Engineer: The target is a DUF159 family protein from Ralstonia, possibly just one domain of it. Its sequence: MSGDTGVNPVPVDAIYEPCYESGRNVRHKIWIKGQTEFGIAGIWHTWTSPEGGPPRYAFAMLTLNADDHAIFKRMHKPTNPDGSPKEKRGVVMLARDKWDAWLSCRDPEVARIFLSLYPAELMDAEPAPANPKSGQPRTPPPASGDLF

The starting design, a 93-residue minibinder: QDIIRFAEGLLRFDGRTIKSAYEKGDNVYIIFSDGSTQEFPISEYENDVDVTLFIENPEDVSEEERKRLFKYARIALLVLLYMIYNGNFYFFQ

Where does it sit?

Analyst: Along the target's strand from Tyr57 to Asn65, against its N-terminal segment, and over the helices and loop from Trp102 to Leu115. All structures and binding changes here come from computer prediction, not measurement.

Engineer: Each step edits the working design, the best binder so far. Does binding survive serine in place of Tyr90?

Analyst: No, it is predicted to weaken sharply. Tyr90, on the binder's last strand, rests against target Ser104 and Arg106, whereas serine only grazes that stretch. The starting design may rely on the ring's cover.

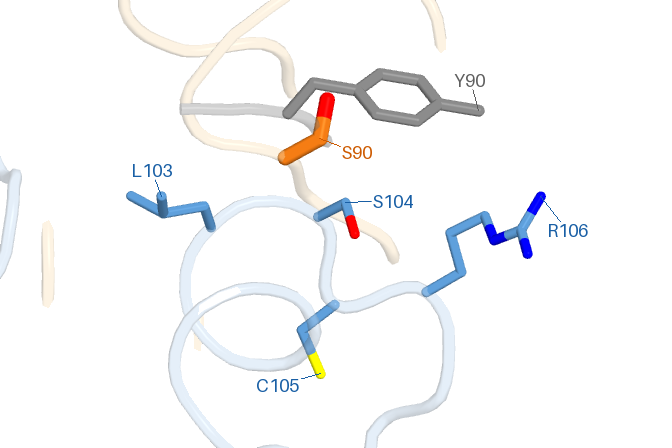
Serine (orange) in place of Tyr90 (gray), with target Leu103 to Arg106 in blue. In every panel, a dashed line is a polar contact in that particular model; the description keeps to bonds found in a majority of the models.

Engineer: What is predicted for lysine in place of Tyr90?

Analyst: Decline, and a steep one. The tyrosine's contacts give way to a pose too uncertain to interpret.

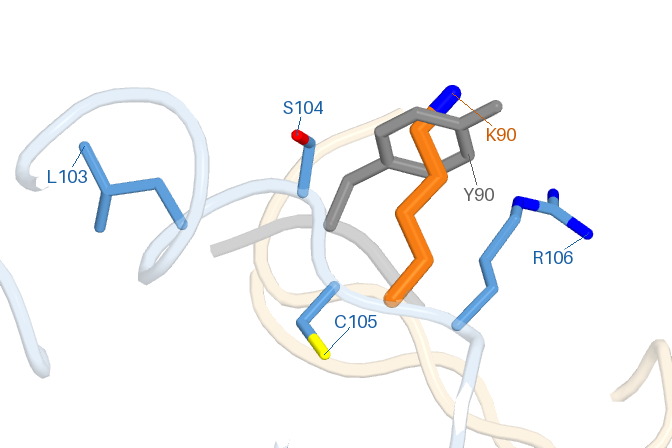
Lysine in place of Tyr90, beside target Leu103 to Arg106.

Engineer: True or false: valine in place of Asp50, isoleucine in place of Phe89 and glutamine in place of Tyr90 together make a weaker binder.

Analyst: True, much weaker in the prediction. Position 50 loses its backbone hydrogen bonds with target Thr63, while 89 and 90 keep only glancing contact around target Cys105 and Arg106. No single edit can be blamed.

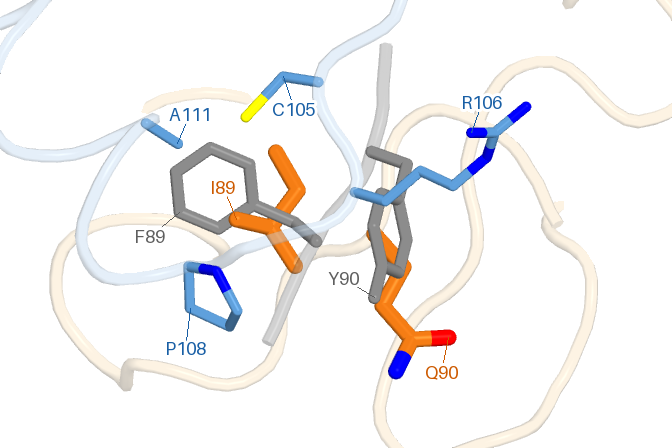
Isoleucine in place of Phe89 and glutamine in place of Tyr90, with the old binder overlaid on the new pose, near target Cys105, Arg106, Pro108 and Ala111.

Engineer: Should leucine in place of Ile4 be considered a downgrade?

Analyst: Yes, a large predicted downgrade. Ile4, on the binder's first strand, lies against target Thr5, and leucine yields no reliable pose. Isoleucine's branching near the backbone may suit the strand better, but contacts cannot confirm that.

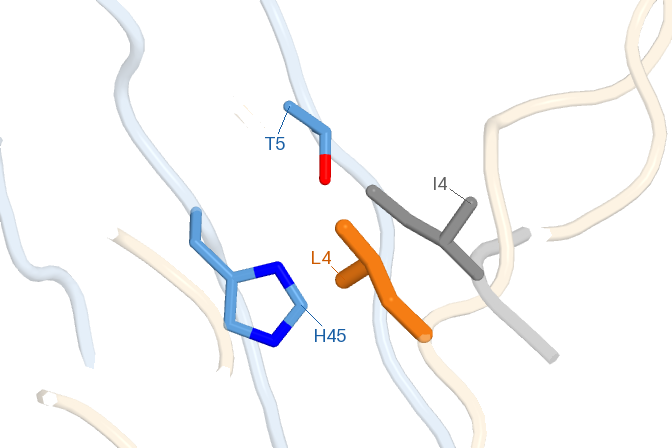
Leucine in place of Ile4, near target Thr5 and His45.

Engineer: Tyrosine in place of Asp50, glutamate in place of Arg68 and leucine in place of Phe92 would jointly impair recognition. True?

Analyst: True, the modelled impairment is severe. Position 50 again loses its bonds with target Thr63. Glu68 touches target Met1 as arginine does, and position 92 gives up a faint contact with target Leu103. The broken strand pairing is a suspect, though not isolated.

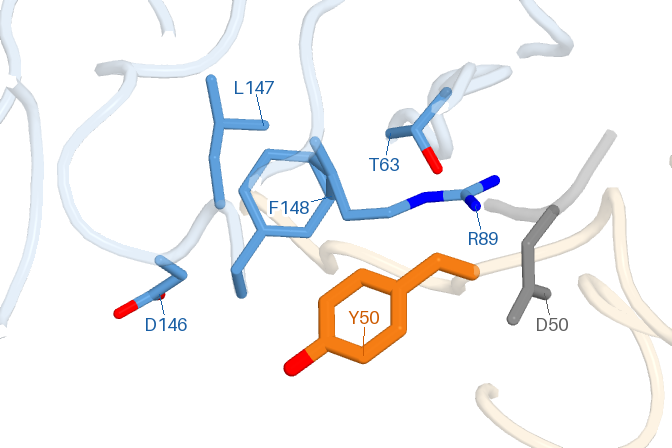
Tyrosine in place of Asp50, near target Thr63, Arg89 and Asp146 to Phe148.

Engineer: What's the likely effect of valine in place of Ile55?

Analyst: No real change is predicted. Either residue merely brushes target Tyr57 and Ala58, so trimming this strand position probably costs little. The starting design remains the working design.

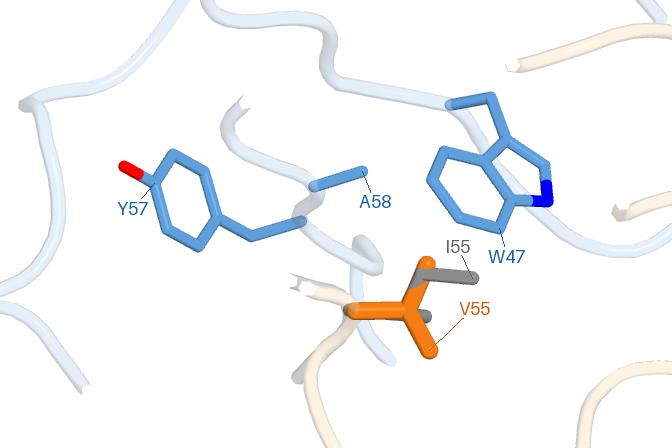
Valine in place of Ile55, near target Trp47, Tyr57 and Ala58.

Engineer: Does binding survive leucine in place of Phe91?

Analyst: Yes, it is predicted to stay intact, though the edit is not kept. Both side chains nestle against target Val7, Trp102 and Leu103, with backbone pairing to Leu103. This hydrophobic patch apparently needs no aromatic ring.

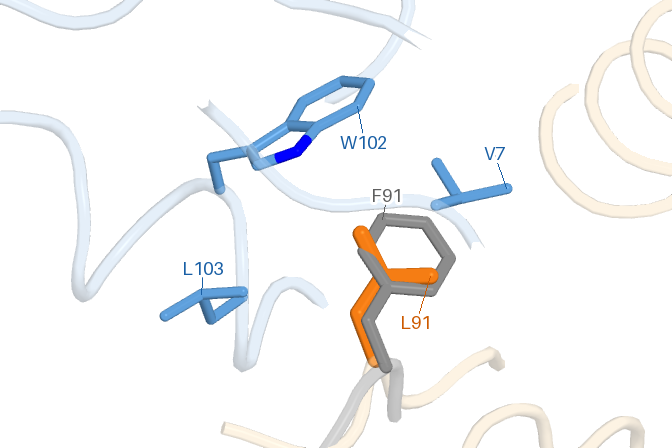
Leucine in place of Phe91, against target Val7, Trp102 and Leu103.

Engineer: Give a verdict on leucine in place of Val51, glutamate in place of Thr52 and tyrosine in place of Phe89, combined.

Analyst: Improvement, as predicted, and all three carry forward. Leu51 extends valine's contact with target Ala60 to Leu62. Glu52 keeps the backbone pairing with target Met61, adding side-chain contact there and a salt bridge to target Arg138. Tyr89 stays against target Cys105, now pairs with its backbone, reaches Ala111 and hydrogen-bonds to the backbone of Trp102. The credit cannot be divided.

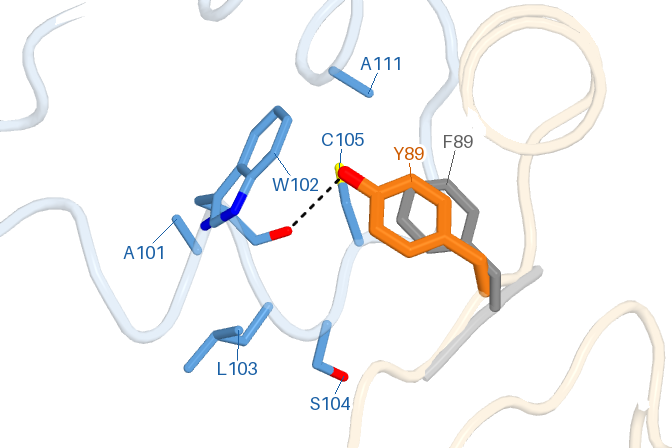
Tyrosine in place of Phe89, among target Ala101 to Cys105 and Ala111.

Engineer: True or false: aspartate in place of Tyr85 weakens binding.

Analyst: True, it is computed to weaken. Tyr85, on the binder's helix, leans on target Arg112 and hydrogen-bonds to it through its own backbone. Aspartate trades both for a salt bridge, which seems poor compensation.

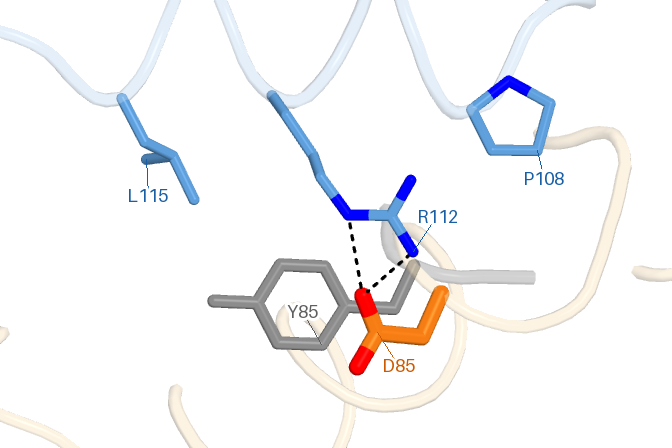
Aspartate in place of Tyr85, near target Pro108, Arg112 and Leu115.

Engineer: Is histidine in place of Tyr85 a downgrade?

Analyst: No, a lateral move in the prediction, so tyrosine stays. Histidine loses the hydrogen bond but still lies against target Arg112, suggesting that a flat ring is what counts.

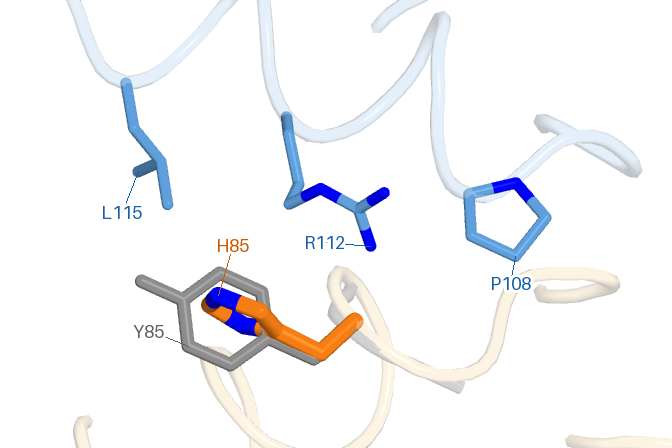
Histidine in place of Tyr85, near target Pro108, Arg112 and Leu115.

Engineer: Asparagine in place of Asp50 would impair recognition. True?

Analyst: True, recognition is expected to suffer. The bonds with target Thr63 persist, and asparagine also touches target Arg89. Losing a negative charge near that arginine may matter. Binder Asp48 lets go of target Leu64 and Asn65, but it does so harmlessly with His85 too.

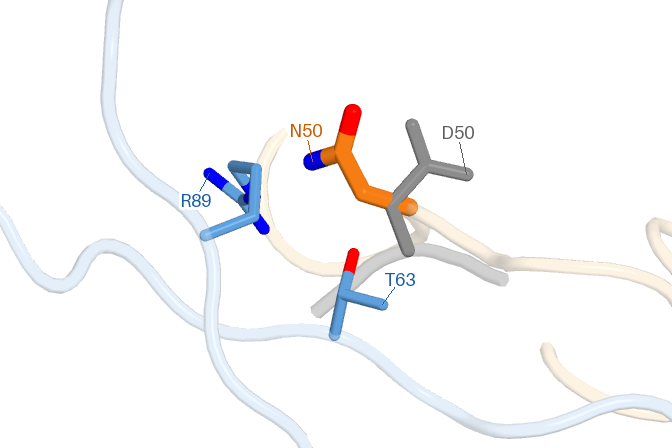
Asparagine in place of Asp50, beside target Thr63 and Arg89.

Engineer: What's the likely effect of lysine in place of Tyr90 on the present working design?

Analyst: A predicted gain, and it is kept. Tyrosine here rests only on target Ser104, as does lysine, while binder Tyr85 gains target Leu115 and binder Tyr89 gains target Leu103. This edit fares badly on the starting design, so perhaps the intervening edits make the ring dispensable.

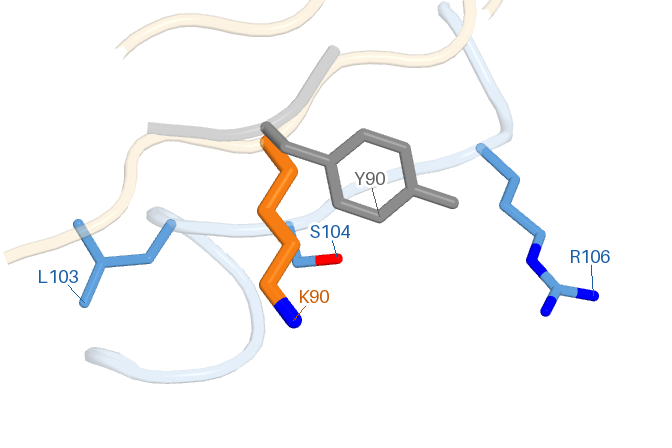
Lysine in place of Tyr90, near target Leu103, Ser104 and Arg106.

Engineer: Does binding survive arginine in place of Leu10?

Analyst: Yes, essentially unchanged in the prediction, and leucine stays. This loop position gives up target Trp44 and only skims target Gly145 and Asp146, so the tryptophan contact seems optional.

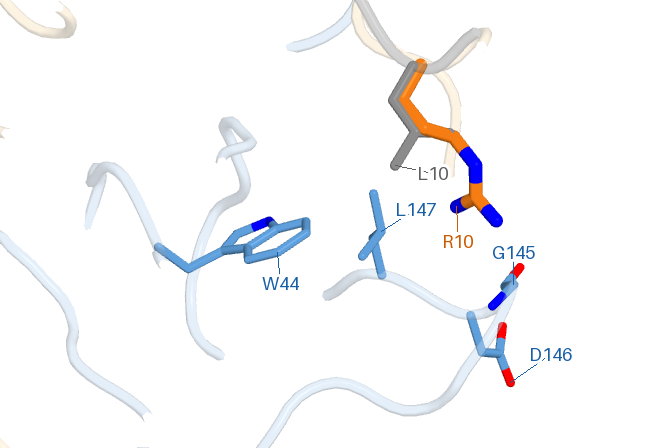
Arginine in place of Leu10, near target Trp44 and Gly145 to Leu147.

Engineer: A verdict on phenylalanine in place of Glu56?

Analyst: Decline, by prediction. This loop residue keeps its contact and backbone pairing with target Tyr57 and even adds target Pro141. Elsewhere, binder Asp48 and Leu80 shed contacts, but the local changes don't explain the loss.

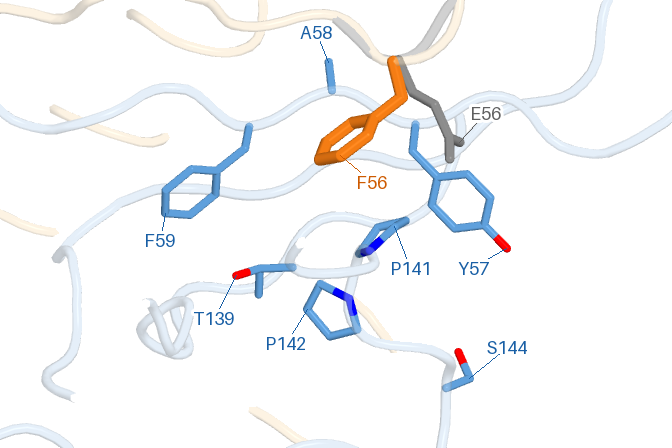
Phenylalanine in place of Glu56, near target Tyr57 to Phe59, Thr139, Pro141, Pro142 and Ser144.

Engineer: True or false: lysine in place of Tyr85 makes a weaker binder.

Analyst: True, weaker as modelled. Tyrosine's hold on target Arg112 and Leu115 dwindles to a light touch on target Pro108. Lysine has no ring, and its charge may be unwelcome beside arginine.

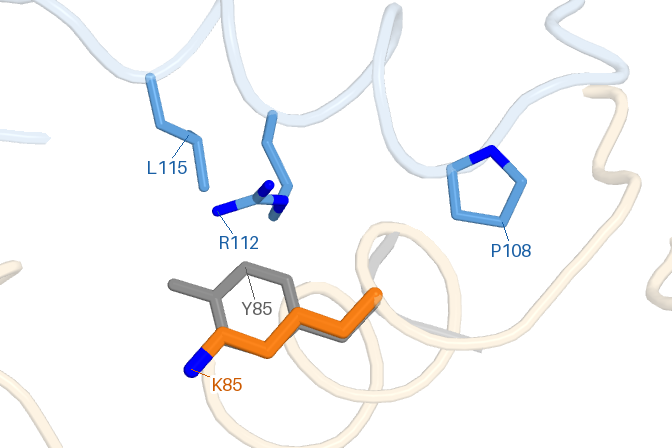
Lysine in place of Tyr85, near target Pro108, Arg112 and Leu115.

Engineer: Would isoleucine in place of Glu56 count as a downgrade?

Analyst: Yes, a predicted downgrade. Contacts with target Tyr57 again persist and offer no explanation. Since both hydrophobic replacements lose ground, this position may prefer a polar or acidic residue.

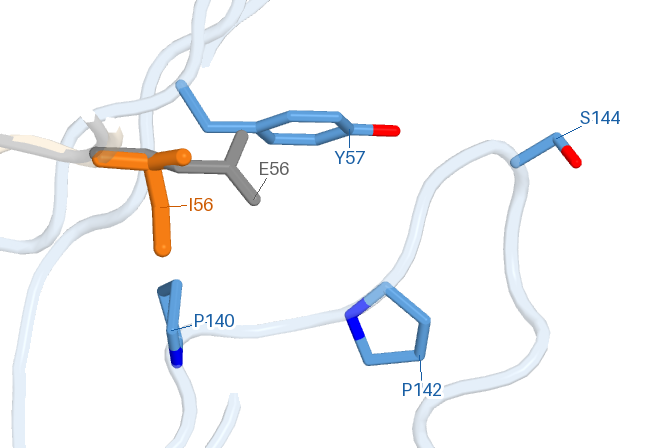
Isoleucine in place of Glu56, near target Tyr57, Pro140, Pro142 and Ser144.

Engineer: Leucine in place of Ala73 would impair recognition. True?

Analyst: Not true; predicted recognition improves, and the edit is kept. From the binder's helix, alanine hardly reaches target Ile43 and Ala60, while leucine settles against both, probably filling a hydrophobic gap. Binder Asn88 also gains backbone pairing with target Cys105, though binder Tyr72 loses its hydrogen bond to target Met1.

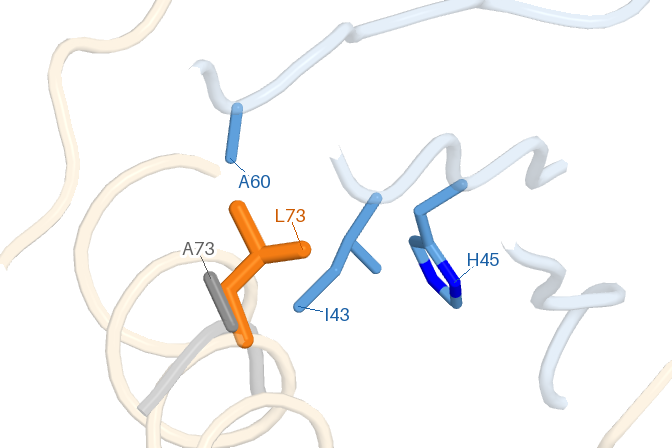
Leucine in place of Ala73, near target Ile43, His45 and Ala60.

Engineer: Which design comes out best?

Analyst: This one, carrying Leu51, Glu52, Leu73, Tyr89 and Lys90: QDIIRFAEGLLRFDGRTIKSAYEKGDNVYIIFSDGSTQEFPISEYENDVDLELFIENPEDVSEEERKRLFKYLRIALLVLLYMIYNGNYKFFQ

It is predicted to bind far better than the start, with a confidently modelled interface.

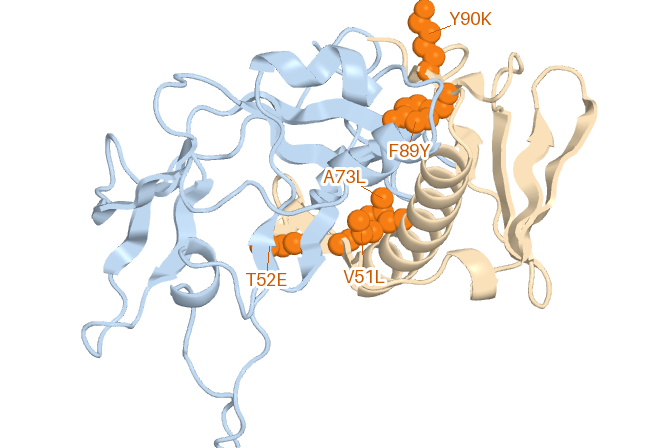
The final complex, with the target pale blue, the binder pale orange and side chains that differ from the start as orange spheres.

Engineer: So what does this target want from a binder?

Analyst: The predictions favor backbone pairing in three places: binder 50 to 56 along target Thr63 to Tyr57, binder 5 and 7 with target Thr5, and binder 88 to 91 with target Cys105 and Leu103. Between them belong hydrophobic side chains: leucine at 73 against target Ile43 and Ala60, and phenylalanine or leucine at 91 by target Trp102.

Leu51, Glu52 and Tyr89 are favored as a set, although the salt bridge to target Arg138 is absent from the final model. Lysine at 90 helps only with that set present. The predictions also favor keeping Ile4, Asp50 and a ring at 85 against target Arg112, while binder positions 10 and 55 tolerate the changes tried. They argue against leucine at 4, asparagine at 50, aspartate or lysine at 85, and hydrophobic replacements for Glu56.